# Side-chain changes in a minibinder for 6-carboxy-5,6,7,8-tetrahydropterin synthase

The target is 6-carboxy-5,6,7,8-tetrahydropterin synthase from Lactobacillus.

Target sequence: MEKGRGSYKIISFLNAFTTFRMGNHIGSRNANTFEITCYIQTTKNFVTFSELEDAVNNVVRSLTDKDLNMLPKFANKDFSVEILTEYLAVMINNELFVNGNRLVKIEVAQSPTKIFCLDFE

Starting binder sequence: DDEVDEFLDLLLELLKFINKADKSLRKKAEDVYVDKSYPYKQFLKALDDLIDADDDDEDEAEEKLEKAKKELIKAYKEAKKEYKKLKKQ

Structure prediction before any mutation:
Amino acid sequence: MEKGRGSYKIISFLNAFTTFRMGNHIGSRNANTFEITCYIQTTKNFVTFSELEDAVNNVVRSLTDKDLNMLPKFANKDFSVEILTEYLAVMINNELFVNGNRLVKIEVAQSPTKIFCLDFE
Amino acid sequence: DDEVDEFLDLLLELLKFINKADKSLRKKAEDVYVDKSYPYKQFLKALDDLIDADDDDEDEAEEKLEKAKKELIKAYKEAKKEYKKLKKQ
């Protein structure tokens, strides 16, 4: 009913490590830069980009320079951008909901040409 | 371990529900999400603290992680129950 209201787009970069596994063999640790794009809607008449950036970056900073294989769903498994995107969505929405904002779509690029997208609408 | 993984899936399902719900139901669902996702956030923080702990702090960090895991499992069960109630409305 209240369709047509635009989305705010926030882009952030996550620098983090992943560890490749091959069966029982633990391979090399790889450095990654993920581009994270968040599409956010608000219930407020006014919201600043700064408020939205803070919510996204609070989550991104909590993972920065970590080995992402520390996350529970990655334990003893290979890295998956899909699972990373799910974690980001959950944590970012926890930051957004308290201020009347919500994530409607998130995109996580492993590289400029390899992007996983999660849509909640 | 299974409850921790399932909780992420439940929170994602709740997010999809929130984005599709009517205004009156959406606020209730958001409140459940915020309230029940807090223990999940605290568990992840405790896990990070254990990974970063030095030898002097390792035992304390492990104890805090085990307590946080118990709170997470409790929150998962409560969130699952609350979500079922929301879906019936």

All structures and outcomes described here are computed predictions, and none has been confirmed by experiment.

## Asp5Thr

Upon the Asp5Thr change, the complex is predicted to form about as readily as with the template, the best design so far and here the starting binder. In the binder's first helix, both aspartate and threonine rest against target Lys73, suggesting that this contact does not need a negative charge. The template keeps Asp5.

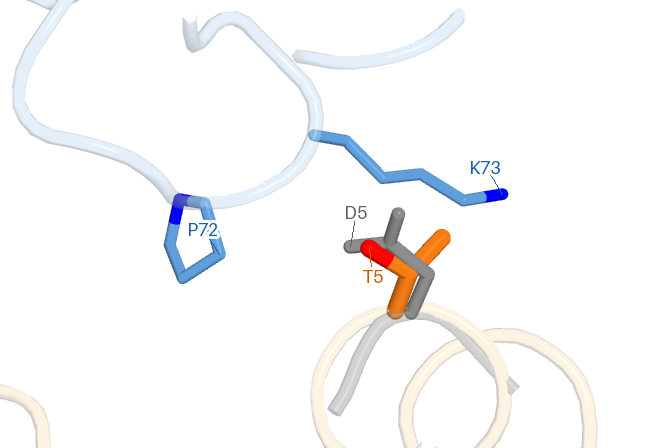
Asp5Thr beside target Pro72 and Lys73, with the old side chain in gray, the new one in orange and target residues in blue. Here and below, any dashes link polar atoms that lie close in one sampled model; only those that persist from model to model count as bonds in the text.

## Leu12Lys

For Leu12Lys, predicted affinity is sharply down. Leu12, in the first helix, lies against target Glu86, Val90 and Phe120, whereas the lysine variant yields no reliable model of the complex. Burying a charge beside valine and phenylalanine is probably too costly, even with a glutamate nearby. Leucine stays.

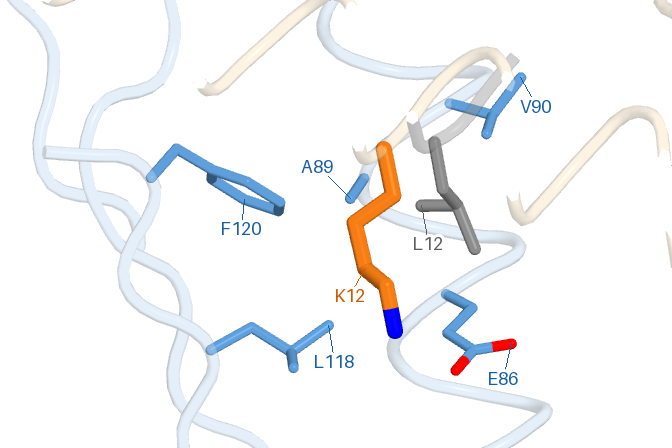
Leu12Lys with target Glu86, Ala89, Val90, Leu118 and Phe120.

## Asn19His

Asn19His probably makes no real difference to predicted affinity. Asn19, further along the first helix, hydrogen-bonds to target Arg102 and touches Phe120. Histidine contacts target Arg102, Val104 and Phe120 and bonds to the Leu103 backbone instead. The exchange appears even, and the template is unchanged.

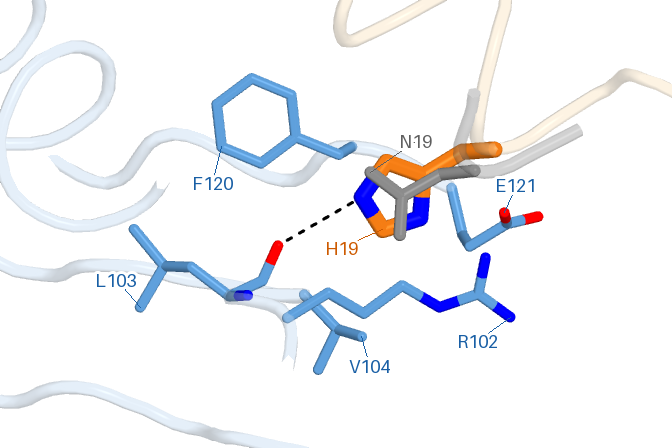
Asn19His with target Arg102, Leu103, Val104, Phe120 and Glu121.

## Val34Ala

Val34Ala greatly weakens predicted affinity for the target. From the binder's second helix, Val34 presses against target Phe97, while alanine makes no consistent contact. Removing two methyl groups likely leaves a gap beside the aromatic ring, and the change is discarded.

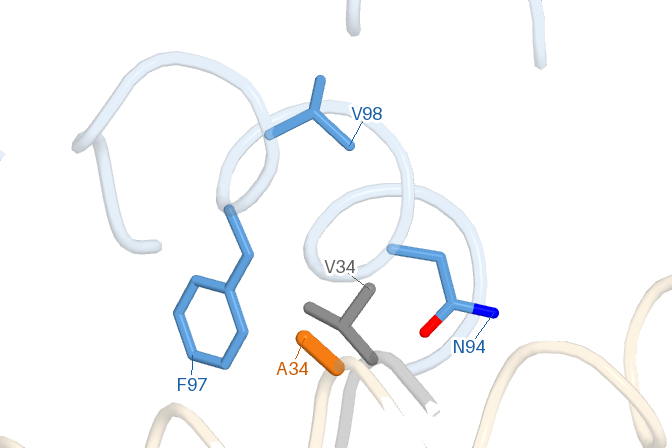
Val34Ala with target Asn94, Phe97 and Val98.

## Asn19Trp

With Asn19Trp in place, the binder is expected to hold the target much as before. Tryptophan gives up the hydrogen bond to target Arg102 and spreads over Arg102, Val104, Phe120 and Glu121, while binder Glu30 loses contact with target Phe97. As with histidine, the site seems to accommodate a ring without rewarding it. Asn19 remains.

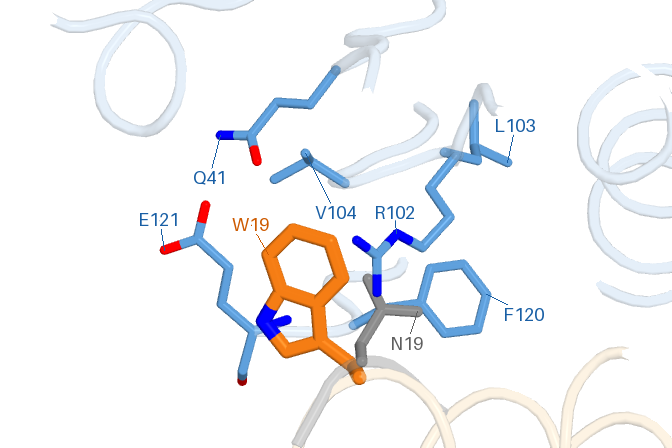
Asn19Trp with target Gln41, Arg102, Leu103, Val104, Phe120 and Glu121.

## Leu11Ile

Upon Leu11Ile, the complex is predicted to form less readily. Both isomers contact target Val90 from the first helix, but in the variant binder Leu15 no longer touches Val90, and binder Ser37 loses its hydrogen bond to target Asn94. Branching closer to the backbone may disturb how the helices sit on the target. Leu11 is retained.

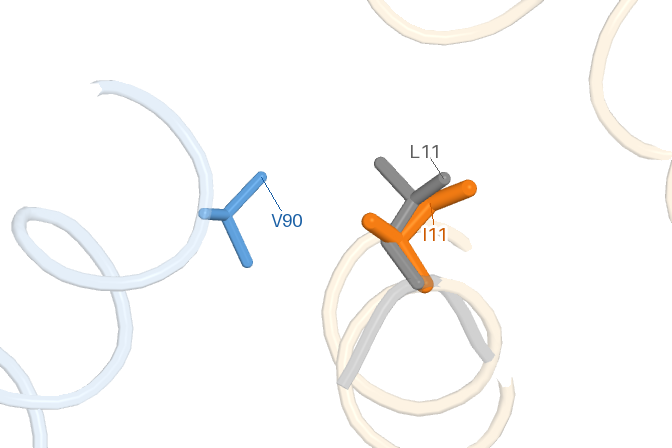
Leu11Ile with target Val90.

## Asp5Trp, Lys23His and Arg26Glu

For Asp5Trp, Lys23His and Arg26Glu together, predicted affinity is down. Trp5 leaves target Lys73 for Phe74, Lys77 and Ile83. In the second helix, His23 gives up a salt bridge to target Glu2 and only grazes Met1. Glu26 replaces a like-charge pairing with target Arg102 by a salt bridge, and binder Glu30 forms another with that arginine.

Target Lys73 now meets binder Leu44 and Asp48 instead of Leu8 and Asp9, and binder Val4 loses target Pro72. These losses along the first helix may outweigh the new salt bridges, but no single change can be blamed. None is kept.

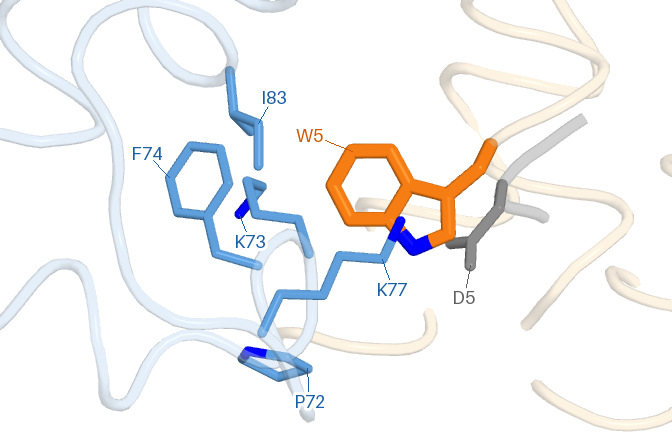
Asp5Trp with target Pro72, Lys73, Phe74, Lys77 and Ile83.

## Leu12Gln, Asn19Ala and Val34Thr

Leu12Gln, Asn19Ala and Val34Thr probably bring a large loss in predicted affinity. No dependable pose emerges, so new contacts cannot be assigned. The set places polar groups where leucine meets target Val90 and Phe120 and where valine meets Phe97, and it removes the side chain that bonds to target Arg102. The result fits the earlier sensitivity of binder positions 12 and 34, although the effects cannot be separated. The template stands.

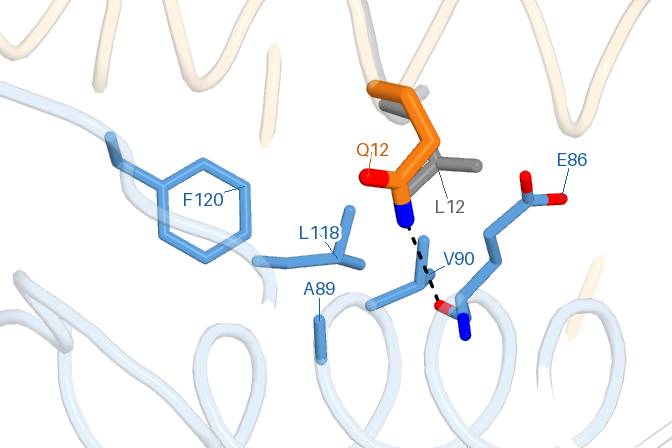
Leu12Gln with target Glu86, Ala89, Val90, Leu118 and Phe120.

## Ile18Lys

Ile18Lys severely weakens predicted affinity. Ile18, in the first helix, sits against target Phe97, whereas lysine only brushes target Phe120 and Glu121. Binder Asn19 also loses its hydrogen bond to target Arg102. A charged side chain appears to be a poor substitute for hydrophobic cover on Phe97, and isoleucine stays.

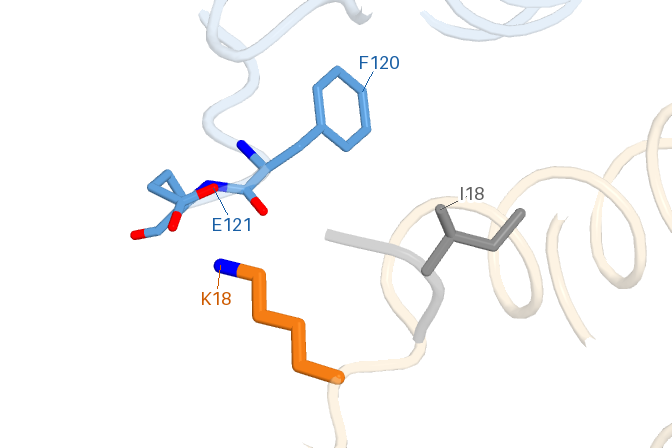
Ile18Lys with target Phe120 and Glu121, the old binder superimposed on the new pose.

## Arg26Met

Once Arg26Met is introduced, the binder is expected to hold the target more loosely. Arg26 lies near the like charge of target Arg102, and methionine removes that pairing while making only marginal contact. Relieving repulsion would ordinarily help, so the contacts do not explain the loss. Arg26 is retained.

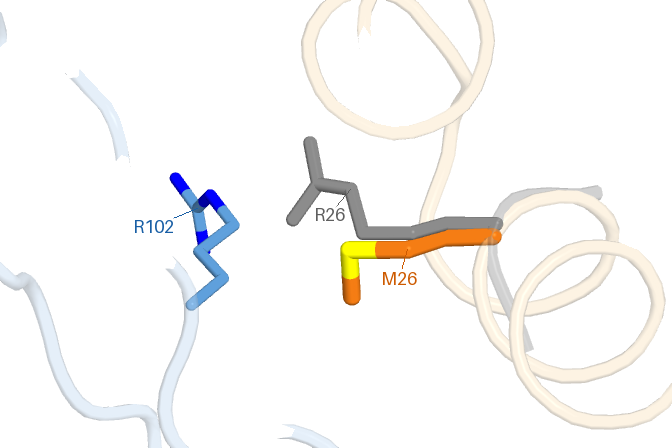
Arg26Met with target Arg102.

## Leu8Met, Lys23Leu and Glu30Asp

Upon Leu8Met, Lys23Leu and Glu30Asp, the modelled complex forms less readily. Met8, in the first helix, keeps target Glu86 and Tyr87 but loses Lys73 and Val90. Leu23 cannot form the salt bridge to target Glu2, and the shorter Asp30, in the second helix, scarcely reaches target Phe97.

Binder Asn19 gains hydrogen bonds to the backbone of target Leu103 and Phe120, and binder Tyr40 reaches target Val90. However, binder Val4, Asp9 and Leu15 lose their links to target Pro72, Lys73 and Val90, respectively. The combined losses seem to dominate, and the set is dropped.

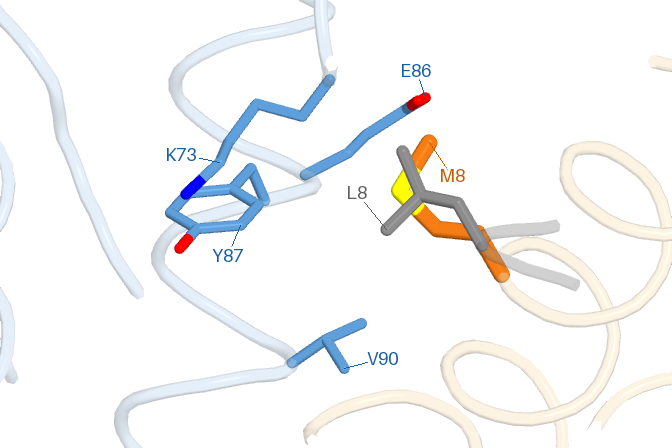
Leu8Met with target Lys73, Glu86, Tyr87 and Val90.

## Leu44Val

For Leu44Val, predicted affinity is up. In the second helix, valine contacts target Pro72 and Tyr87 just as leucine does. The smaller hydrophobic side chain may fit between these rings more comfortably, although the contacts alone do not account for the gain. This variant becomes the template.

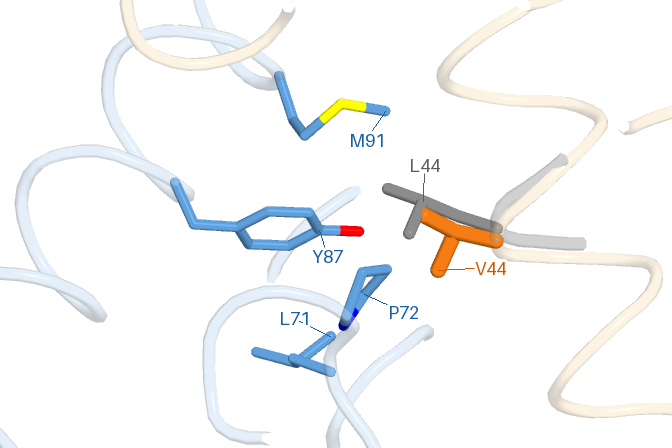
Leu44Val with target Leu71, Pro72, Tyr87 and Met91.

## Lys41Arg, Phe43His and Val44Ala

Lys41Arg, Phe43His and Val44Ala, all in the second helix, probably leave predicted affinity about the same. Arg41 stays against target Met91 but trades a salt bridge with Glu95 for a hydrogen bond to Asn94. His43 lacks the phenylalanine's steady contact with target Pro72, and Ala44 loses Pro72 and only skims Lys73 and Tyr87.

Elsewhere, binder Asp5, Leu8 and Arg26 gain contacts with target Lys77, Glu86 and Arg102, respectively, while binder Val4, Asp9 and Asp48 lose interactions. Gains and losses may cancel, so the individual changes are not necessarily neutral. The Val44 template remains.

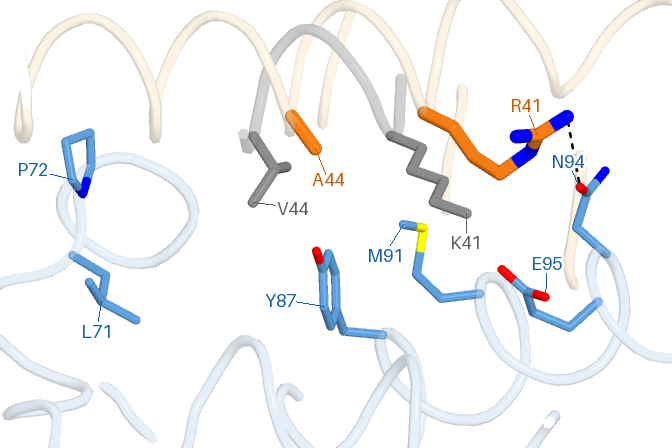
Lys41Arg and Val44Ala with target Leu71, Pro72, Tyr87, Met91, Asn94 and Glu95.

## Leu15Asp, Ser37Pro and Leu47Trp

Together, Leu15Asp, Ser37Pro and Leu47Trp greatly weaken predicted affinity. Leu15, in the first helix, contacts target Val90, Asn93, Phe97 and Phe120, whereas aspartate offers only a hydrogen bond to Asn93. In the second helix, Pro37 touches target Asn94 without the serine's hydrogen bond. Trp47 keeps target Pro72, reaches Ala75 and bonds to the Met70 backbone.

Binder Ile18 and Asn19 also lose their packing against target Phe97 and Phe120, respectively. A charge in a hydrophobic patch and a proline within a helix are both plausible causes. The set is not adopted.

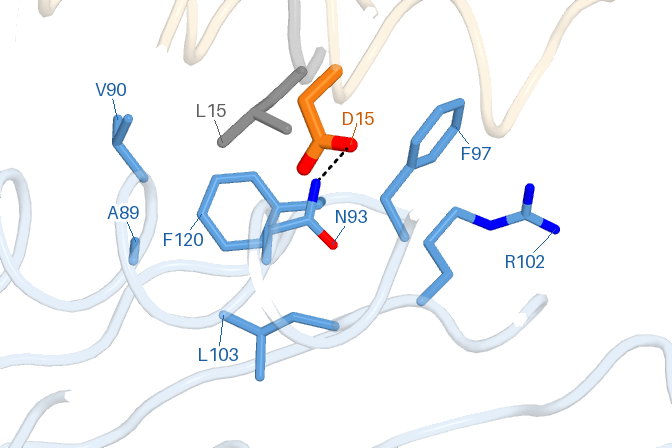
Leu15Asp with target Ala89, Val90, Asn93, Phe97, Arg102, Leu103 and Phe120.

## Tyr33Phe

Once Tyr33Phe is made, the binder is expected to hold the target more tightly. The ring, on the second helix, still lies against target Val90, Asn93, Asn94 and Phe97, but the hydrogen bond to the Val90 backbone is gone. Binder Arg26 gains contact with target Arg102, and binder Leu12 loses Val90. The hydroxyl may cost more to bury than its bond returns. Phe33 joins Val44 in the template.

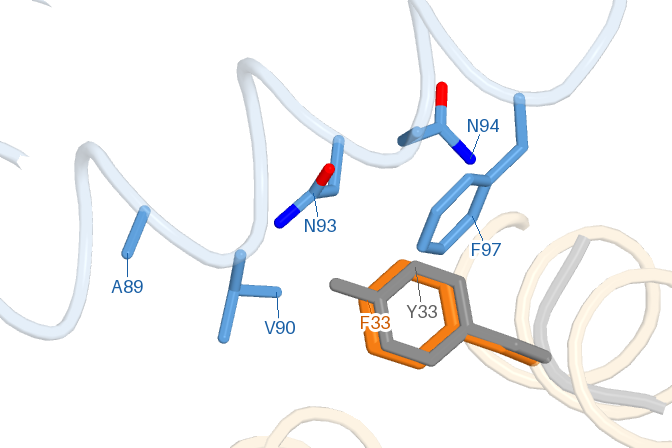
Tyr33Phe with target Ala89, Val90, Asn93, Asn94 and Phe97.

## Leu15Ile, Lys16Tyr and Glu30Met

Upon Leu15Ile, Lys16Tyr and Glu30Met, the complex is predicted to form more readily. Ile15 keeps target Ala89, Val90, Asn93 and Phe120 but gives up Phe97. Next to it, Tyr16 replaces lysine against target Phe120, while Met30 keeps the glutamate's contact with Phe97 and adds Gly100. Binder Asn19 and Lys41 gain hydrogen bonds to the target's Leu103 backbone and Asn94, respectively.

Uncharged side chains plausibly suit the two target phenylalanines better, but the gain belongs to the set as a whole. All three changes are carried forward.

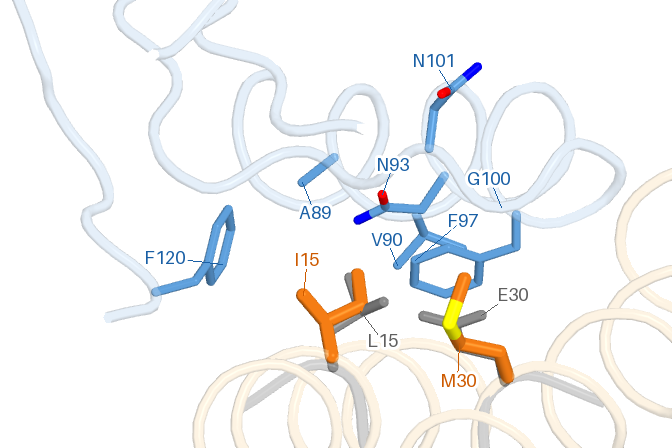
Leu15Ile and Glu30Met with target Ala89, Val90, Asn93, Phe97, Gly100, Asn101 and Phe120.

## The resulting design

The best design carries Leu15Ile, Lys16Tyr, Glu30Met, Tyr33Phe and Leu44Val. Its interface is modelled with confidence, and it is predicted to bind far better than the starting binder.

Final binder sequence: DDEVDEFLDLLLELIYFINKADKSLRKKAMDVFVDKSYPYKQFVKALDDLIDADDDDEDEAEEKLEKAKKELIKAYKEAKKEYKKLKKQ

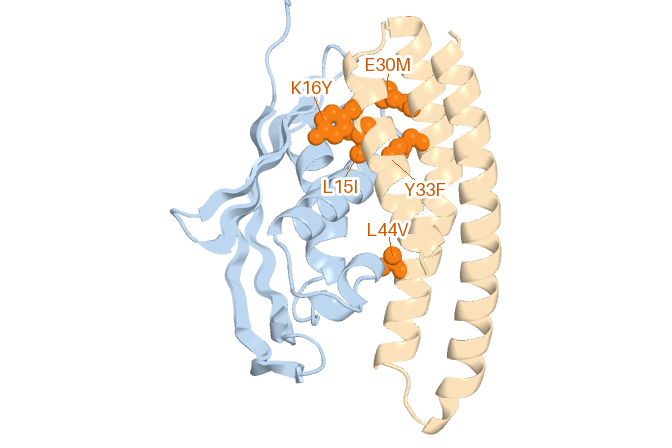
The whole final complex, with the target in pale blue, the binder in pale orange and side chains that differ from the start as orange spheres.

## What the target asks of a binder

The predictions favor hydrophobic cover over target Val90, Phe97 and Phe120. Binder Leu12, Ile18 and Val34 appear central to it, and Leu11 is preferred over its isomer. Phenylalanine is favored over tyrosine at binder position 33, while Ile15, Tyr16 and Met30 are supported as a group. Against target Pro72 and Tyr87, binder position 44 does better with valine than with leucine.

Around this core, the best model retains salt bridges from binder Asp9 to target Lys73, from Lys41 to Glu95, and from Asp48 and Asp52 to Lys66, although none is tested alone. Binder position 5 tolerates threonine, and position 19 tolerates histidine or tryptophan.

The predictions argue against lysine at binder positions 12 and 18 and against shrinking Val34. Combinations that bring polar groups into the core or proline into the second helix also fare poorly. Removing a like-charge pairing or keeping a buried hydrogen bond does not guarantee a benefit, and the models most consistently favor uncharged, well-fitting side chains against the target's two phenylalanines.